# Design review: a minibinder against an AraC family regulator

The starting design is a helical minibinder of 69 residues that sits against a helix and neighbouring loops of an AraC family transcriptional regulator from Rhodobacterales.

Target sequence: MPEWTKSPARPVRIAFLLFDEFSNLCLANCIEPLRAANTLTHANAFDWRIVTMDGRTGRSSSGLDILASAALSQVGAVDYLFVLASYAHESHDTSANRRMLRAAARRAEVTVGLDSGPWLLASAGLLSGRRATVHWDLLDAFTERFLDVEASQARVLKDGPFMTCAGAMSALDLTLDLIAEHLGLSARLDVEALFLHGDPPVGKADEAVADPMVRRALAVMRETVERPLPLKQLAKRLSCQPRTLDRHFRARLGAPPGTVYRHLRLSAARKLIEDSRQSISEIALRCGYDSPAAMTRAIRQVYGATPSALRRK

Starting binder: MRRRRRFSKRFFKIMLKNHPDDFPDFIEFIREVFGDDDDDDGDDDIDFSNFTFEELRKFFIKFLREKRR

Modelled complex:
């Protein structure tokens, strides 16, 4: 069952292992959503570090240098080890690197291969007998090279302690799934709103995507933030009974529609507080609150900070 | 037909190159599943020309999963 809100007992520890010629876009699609999740919760929910095999700077395929905080051998236990490689992946497939990857994977709860990273994991023997994907450009060669891996064309796959994804946009999907896993769907929705603003989520739905009724309800809720609909009227617009809407929301989001609607209005208020110079009174009106005090109490209860604190750098 | 046999030979070439330690046990696994007990002339090789590359790969993955247990 999905959970609307949760907190990890301790910070989720992540190591990002970069191999030269890695994709900056792939890395950004992992780190930036995690940073946003930390900011929105005012907590250090995700704690990450950048590492390379030898501790030297990692150079991306676009020529950007990323400083490493440590060599891989200096990293202790982590919840996630992300392995980022892209071009020139075969140059990284050495006996020494395979040994170091195996050792690091033993210290990680989950090892995640991104882009050409699954190739390096497979070569180290870590994906033996498991389902995996890899960058689409490599899939045919990967399938023939690693007979012991059940390779398939997918954006993201999880099999036991291993996850694999095909590329930079799949890395964003995977990372949003991790945010939902550790912080709940409310945090995932908040992070999605920051990164996908202006792009409707409606259209092509993945097989793993939520209930069409819930998607339509969320769209209506977002469009009516300033003048929230009573739940009976929302259900009528969706051609369903309120009890049906409630059942679907609890099943797919882990919360009743009223709770989700209030959260979406509050998330919109937070965005205006952080991104605009509008007065608290104007924001309260635009987000359907009866008073600035009511909105301030809600912001404080959900985000742990006053509106003034959210505006402070 | 010839394309099919070439895929079978390619599979075993790749297996010997990349998975040499598993080769003897995999051959035994295949013989246990598909072997003919009536052939006692010491030439009991299975004709792999009837299997595609993907069929052999599926058998190999099945073998590996059973070995892990």
């Amino acid at each position: 069952m999905p959970e609307w809100t949760k907190s990890p007992a301790r910070p989720v520890r992540i190591a990002f292992l970069l191999f030269d010629e890695f994709s900056n876009l792939c890395l950004a699609n992992c780190i930036e959503p995690l940073r946003a999740a930390n900011t929105l919760t005012h907590a250090n929910a995700f704690d990450w570090r950048i590492v390379t095999m030898d501790g030297r700077t990692g150079r991306s395929s676009s020529g950007l240098d990323i400083l490493a905080s440590a060599a891989l051998s200096q990293v202790g236990a982590v919840d996630y080890l992300f392995v980022l490689a892209s071009y020139a992946h075969e140059s990284h497939d050495t006996s020494a690197n395979r040994r170091m990857l195996r050792a690091a994977a033993r210290r990680a709860e989950v090892t995640v291969g991104l882009d050409s990273g699954p190739w390096l994991l497979a070569s180290a023997g870590l994906l033996s007998g498991r389902r995996a994907t890899v960058h689409w450009d490599l899939l045919d060669a990967f399938t023939e090279r690693f007979l012991d891996v059940e390779a398939s064309q997918a954006r993201v796959l999880k099999d036991g302690p291993f996850m694999t994804c095909a590329g930079a946009m799949s890395a964003l999907d995977l990372t949003l799934d991790l945010i939902a896993e550790h912080l709940g769907l409310s945090a995932r929705l908040d992070v999605e709103a920051l990164f996908l603003h202006g792009d409707p989520p409606v259209g092509k739905a993945d097989e793993a995507v939520a209930d069409p009724m819930v998607r339509r309800a969320l769209a209506v809720m977002r469009e009516t933030v300033e003048r929230p609909l009573p739940l009976k009227q929302l259900a009528k617009r969706l051609s369903c009974q309120p009890r049906t809407l409630d059942r679907h929301f609890r099943a797919r989001l882990g919360a009743p529609p009223g709770t989700v609607y209030r959260h979406l209005r509050l998330s919109a208020a937070r965005k205006l507080i952080e991104d605009s110079r509008q007065s608290i009174s104007e924001i309260a009106l635009r987000c359907g609150y009866d008073s600035p005090a009511a909105m301030t109490r809600a912001i404080r209860q959900v985000y742990g900070a006053t509106p003034s604190a959210l505006r402070r750098k | 037909m010839r394309r099919r046999r070439r895929f079978s030979k390619r599979f075993f070439k790749i297996m010997l190159k990349n998975h040499p330690d598993d080769f003897p046990d995999f051959i035994e696994f295949i013989r246990e599943v598909f072997g003919d007990d009536d052939d006692d002339d010491g030439d009991d090789d299975i004709d792999f020309s009837n299997f595609t590359f993907e069929e052999l790969r599926k058998f190999f993955i099945k073998f590996l999963r059973e070995k892990r247990r």

Binder helices 1 and 3 meet the target's L147 through F11, I14, F53, R57 and F60. On helix 1, R10 forms a salt bridge with target E144 and N18 rests against target R145, while the loop residue H19 touches target L147 and D148. Further along helix 3, I61 and L64 cover target D148 to E150, and R65 and R68 reach the target loop around G129. Throughout, residues numbered above 100 belong to the target and the rest to the binder.

All structures are predicted, and each outcome comes from comparing computed interfaces, with nothing measured.

## 1. R57→A

Replacing R57 with alanine weakens the modelled interaction. The arginine lies against target T143 and L147 and hydrogen bonds to the V149 backbone. Alanine has neither the reach nor a side-chain donor, which may be why the variant cannot be placed reliably. The starting design remains the parent sequence.

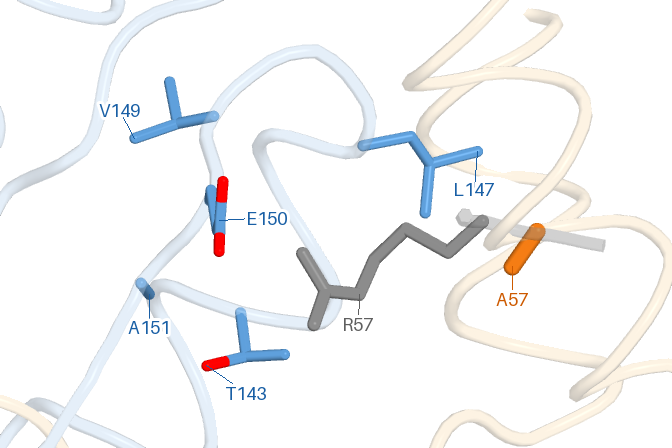
R57→A laid onto the earlier pose near target T143, L147 and V149, with the old side chain gray, the new one orange and target residues blue. Here and below, any dashes link polar atoms that lie close in one sampled model; the text follows the consensus of the predictions, so the two can differ.

## 2. F60→I

The modelled interaction also gets weaker with F60→I. The phenylalanine, on helix 3, contacts target L147 and D148, whereas the variant's position is uncertain. A smaller, branched side chain probably cannot cover the same surface as the ring, and F60 stays.

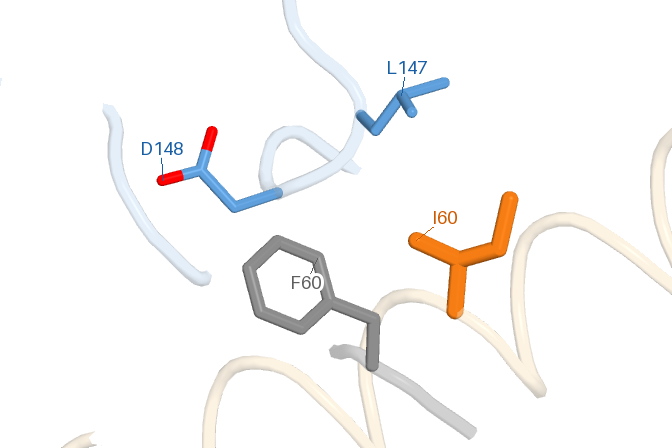
F60→I beside target L147 and D148.

## 3. N18→H + H19→Y

Together, N18→H + H19→Y make the modelled interaction much stronger. At the end of helix 1, H18 keeps the contact with target R145 and adds a hydrogen bond to it. Y19 still touches L147 and D148, and now hydrogen bonds to D148 and the L147 backbone. Elsewhere, R10 settles against E144, M15 meets L147, and R57 gains a bond to the T143 backbone.

The new polar contacts plausibly seat the whole binder better, though neither replacement can be credited alone. Both enter the parent sequence.

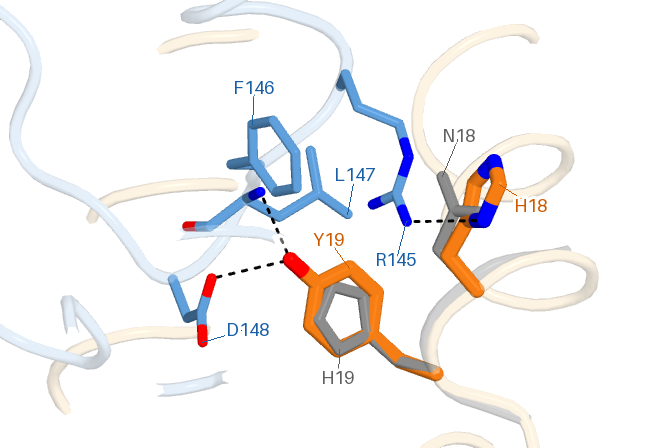
N18→H + H19→Y near target R145, F146, L147 and D148, with the old binder laid onto the new pose.

## 4. P24→D

P24→D leaves the modelled interaction essentially unchanged. Neither proline nor aspartate makes a lasting target contact from this position in helix 2, and the replacement is not kept.

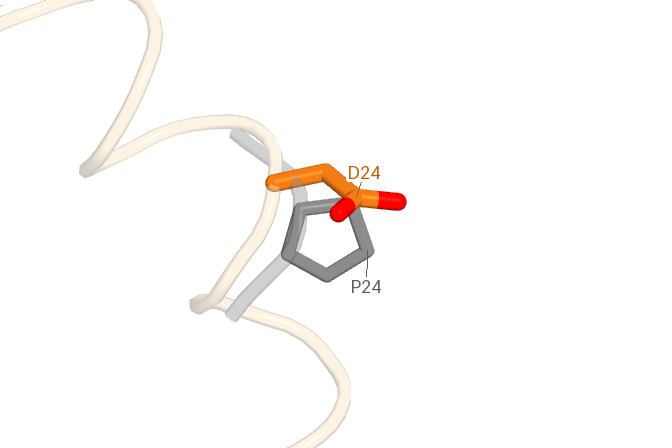
P24→D, with no target residue close enough to draw.

## 5. L64→I

With L64→I, the modelled interaction gets stronger. Both side chains touch target D148 from helix 3, and R57 loses a hydrogen bond that it makes to the F146 backbone in the parent. These contacts do not explain the gain. I64 is carried forward.

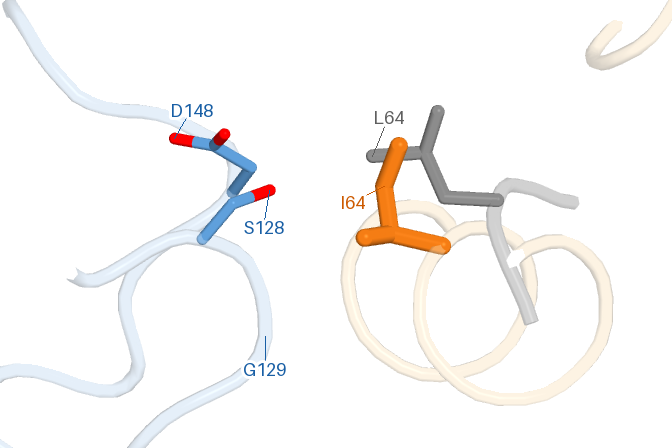
L64→I near target S128, G129 and D148.

## 6. Y19→V + F53→W

The pair Y19→V + F53→W sharply weakens the modelled interaction. In the parent, Y19 lies along target F146 to D148, and F53 on helix 3 touches E144 and L147. The variant has no dependable placement. Valine cannot supply tyrosine's side-chain hydrogen bonds and tryptophan may crowd the interface, but this round cannot separate the effects. Both are dropped.

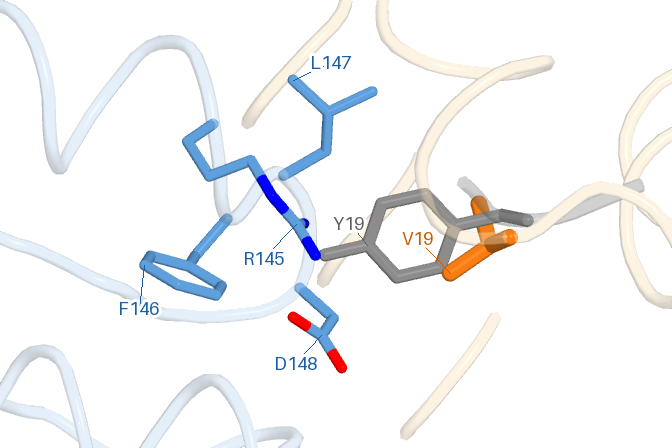
Y19→V laid onto the earlier pose beside target R145, F146, L147 and D148.

## 7. R10→K + R65→L

A weaker modelled interaction follows R10→K + R65→L. K10 preserves the packing and salt bridge with target E144. L65 still touches G129, but loses arginine's hydrogen bond to that backbone and its salt bridge with E150. I61 also loses contact with V149, and I64 with D148, while R57 regains its bond to the F146 backbone.

The polar losses at position 65 seem the likelier cause, although that replacement is not tested alone. The parent keeps both arginines.

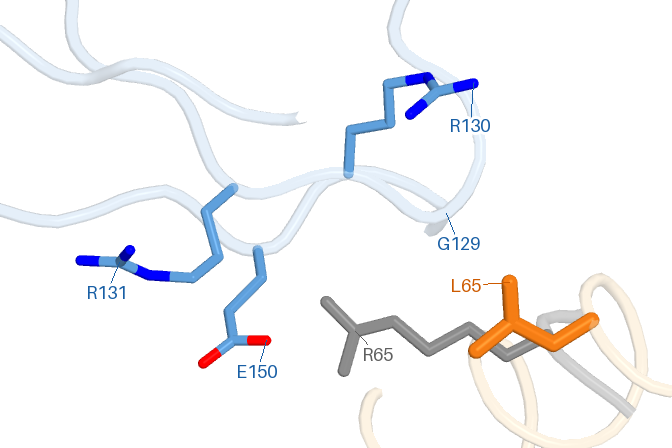
R65→L near target G129, R130, R131 and E150.

## 8. E28→A + V33→A

The modelled interaction holds about level with E28→A + V33→A. Both positions lie in helix 2 and make no consistent contact with the target before or after. Neither alanine is adopted.

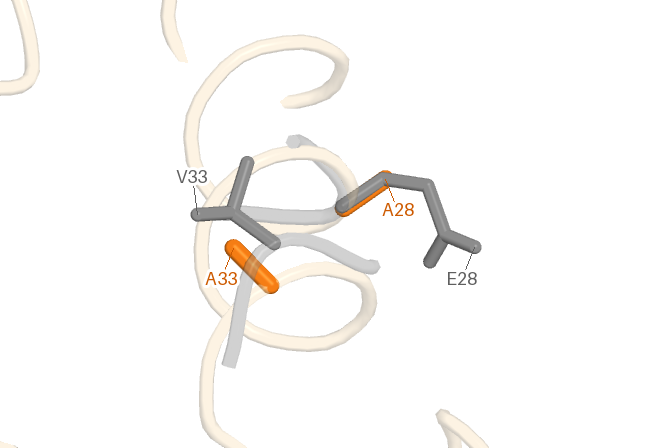
E28→A + V33→A, with no target residue within drawing distance.

## 9. Y19→I

Y19→I makes the modelled interaction much weaker. Isoleucine removes the ring that lies along target F146, L147 and D148, together with the side chain's ability to hydrogen bond, and the prediction no longer settles on a trustworthy arrangement. Because this replacement stands alone, it suggests that hydrophobic bulk is not enough here. Y19 stays.

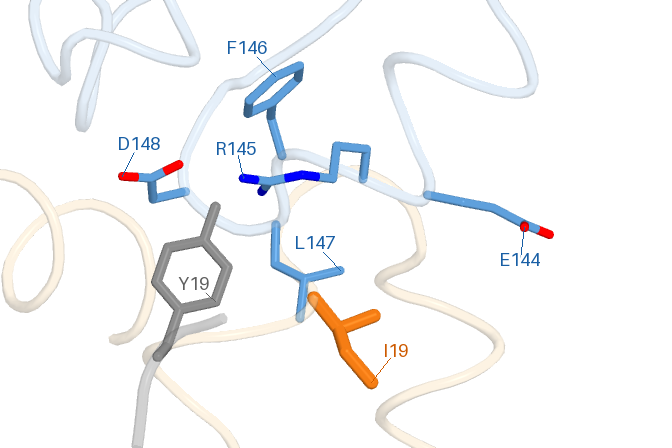
Y19→I laid onto the earlier pose alongside target E144 to D148.

## 10. I61→Y + R65→Y

After I61→Y + R65→Y, the modelled interaction is far weaker. Y61 retains isoleucine's contacts with target D148, V149 and E150, and also reaches G129 and bonds to its backbone. Y65 only grazes G129, giving up arginine's backbone hydrogen bond and the E150 salt bridge.

As in round 7, losing the positive charge beside E150 is a plausible cause, but the added bulk at 61 may contribute. The parent sequence is unchanged.

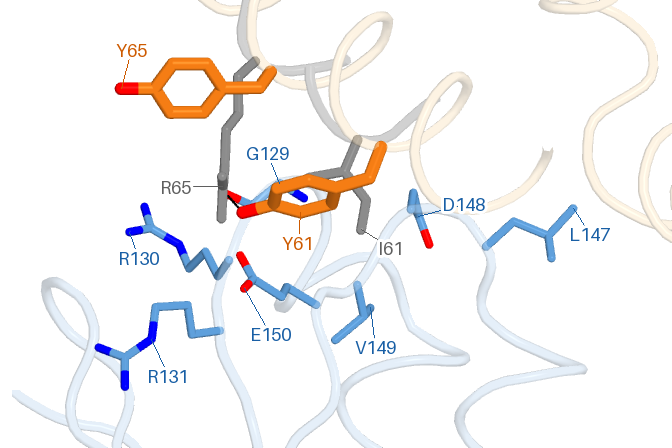
I61→Y + R65→Y near target G129, D148, V149 and E150.

## 11. F11→V

The replacement F11→V greatly weakens the modelled interaction. Phenylalanine reaches from helix 1 to rest against target L147, which the shorter valine scarcely brushes. Poorer burial of that leucine is the likely cost, so F11 is retained.

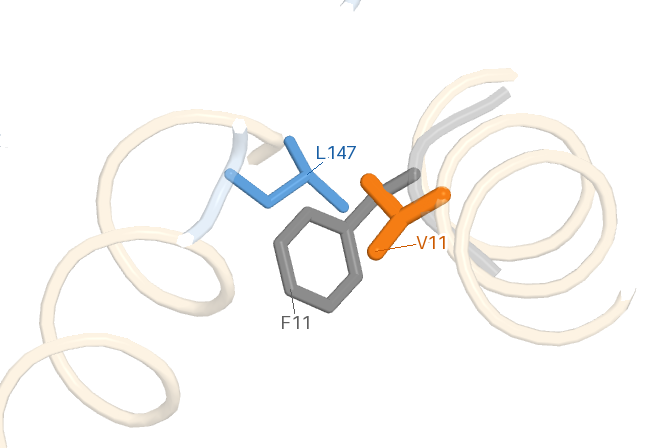
F11→V beside target L147.

## 12. R10→I + F60→W

Combining R10→I + F60→W gives a much weaker modelled interaction. Isoleucine cannot reproduce the salt bridge from R10 to target E144, and tryptophan may be too large for the place F60 occupies against L147 and D148. The variant's docking is too uncertain to show new contacts, and either replacement could be responsible. Neither is kept.

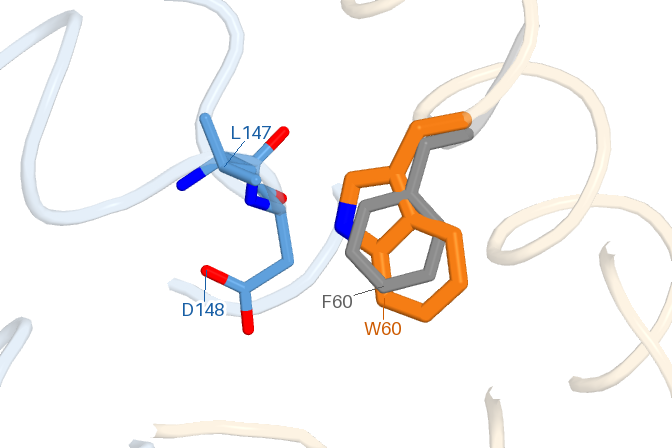
F60→W beside target L147 and D148.

## 13. R57→K

R57→K strengthens the modelled interaction. In the parent, arginine touches target T143 and L147 and bonds to the V149 backbone. Lysine keeps the L147 contact and hydrogen bonds to the backbones of T143, F146 and V149. Its compact ammonium group probably fits better among the carbonyl oxygens where the target helix turns into a loop, a role the alanine of round 1 cannot fill. K57 joins the parent sequence.

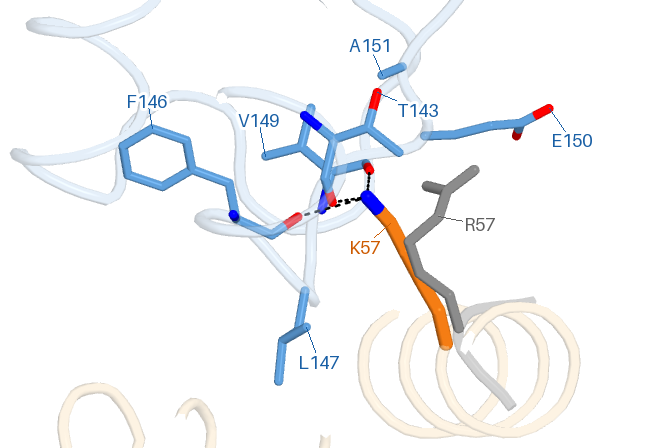
R57→K among target T143, F146, L147 and V149.

## 14. I14→L + M15→L

I14→L + M15→L makes little difference to the modelled interaction. On helix 1, L14 keeps the contact with target E144 but loses L147, while L15 touches L147 as methionine does. H18 also loses its hydrogen bond to R145, which suggests that this bond is dispensable here. The parent keeps I14 and M15.

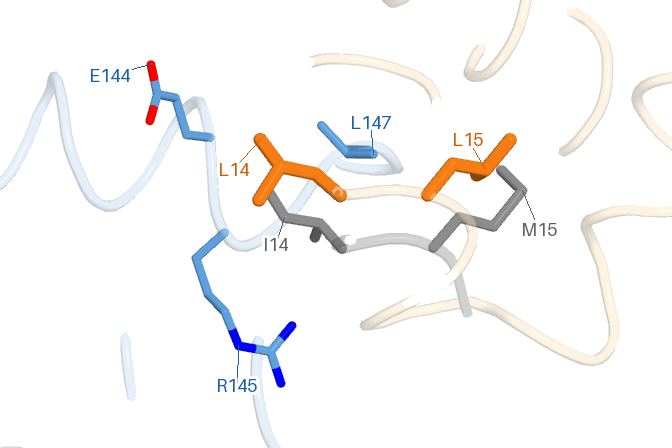
I14→L + M15→L near target E144, R145 and L147.

## 15. I30→L

With I30→L, the modelled interaction is about as strong as before. Neither isomer engages the target steadily from helix 2, and I30 remains.

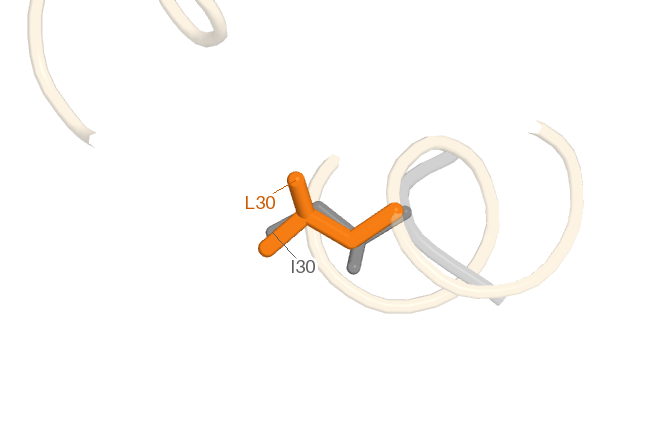
I30→L, with no target residue near enough to show.

## 16. D44→G

D44→G has no appreciable effect on the modelled interaction. This loop position has no persistent target contact as either aspartate or glycine, and the replacement is set aside.

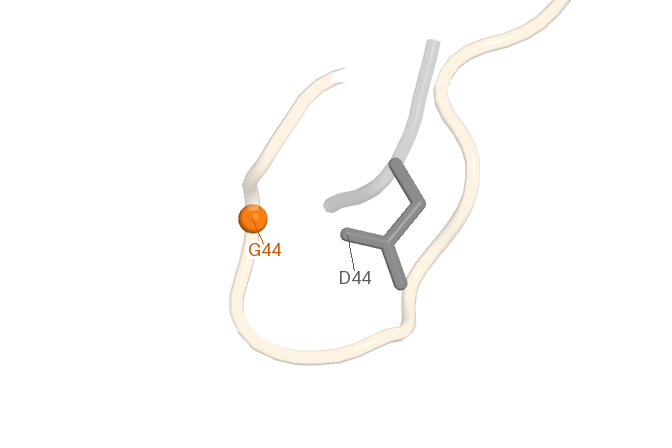
D44→G, with the old binder laid onto the new pose and no target residue close enough to draw.

## The resulting design

The best design carries N18→H + H19→Y + R57→K + L64→I. Its modelled interaction is much stronger than that of the starting design, and its interface is predicted with confidence.

Final binder: MRRRRRFSKRFFKIMLKHYPDDFPDFIEFIREVFGDDDDDDGDDDIDFSNFTFEELKKFFIKFIREKRR

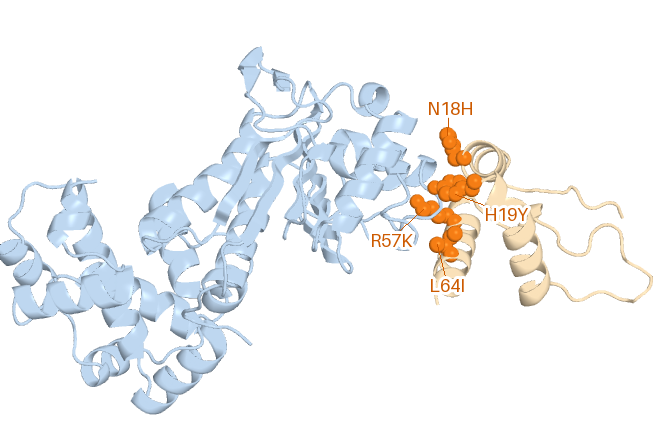
The final complex, with the target pale blue, the binder pale orange and the side chains that differ from the start as orange spheres.

## What this target wants from a binder

The predictions favor a hydrophobic cradle around target L147, built from binder F11, I14, M15, F53 and F60. Phenylalanine is preferred over valine at 11 and over isoleucine at 60. Beside the cradle, they favor side chains that hydrogen bond to the target backbone: tyrosine at 19, which also bonds to D148, and lysine at 57 ahead of arginine.

At the edges, the favored designs place positive charges at 10 and 65, opposite target E144 and E150, and isoleucine at 61. That evidence comes from paired replacements, as does the support for histidine at 18. Isoleucine is preferred to leucine at 64 for unclear reasons, as it has no steady target contact in the final model.

The predictions argue against branched aliphatic side chains in place of the rings at 11, 19 and 60, and against alanine at 57. With less certainty, they also disfavor uncharged residues at 10 or 65 and tryptophan at 53 or 60. The replacements tried in helix 2 and at loop position 44 leave predicted binding about the same.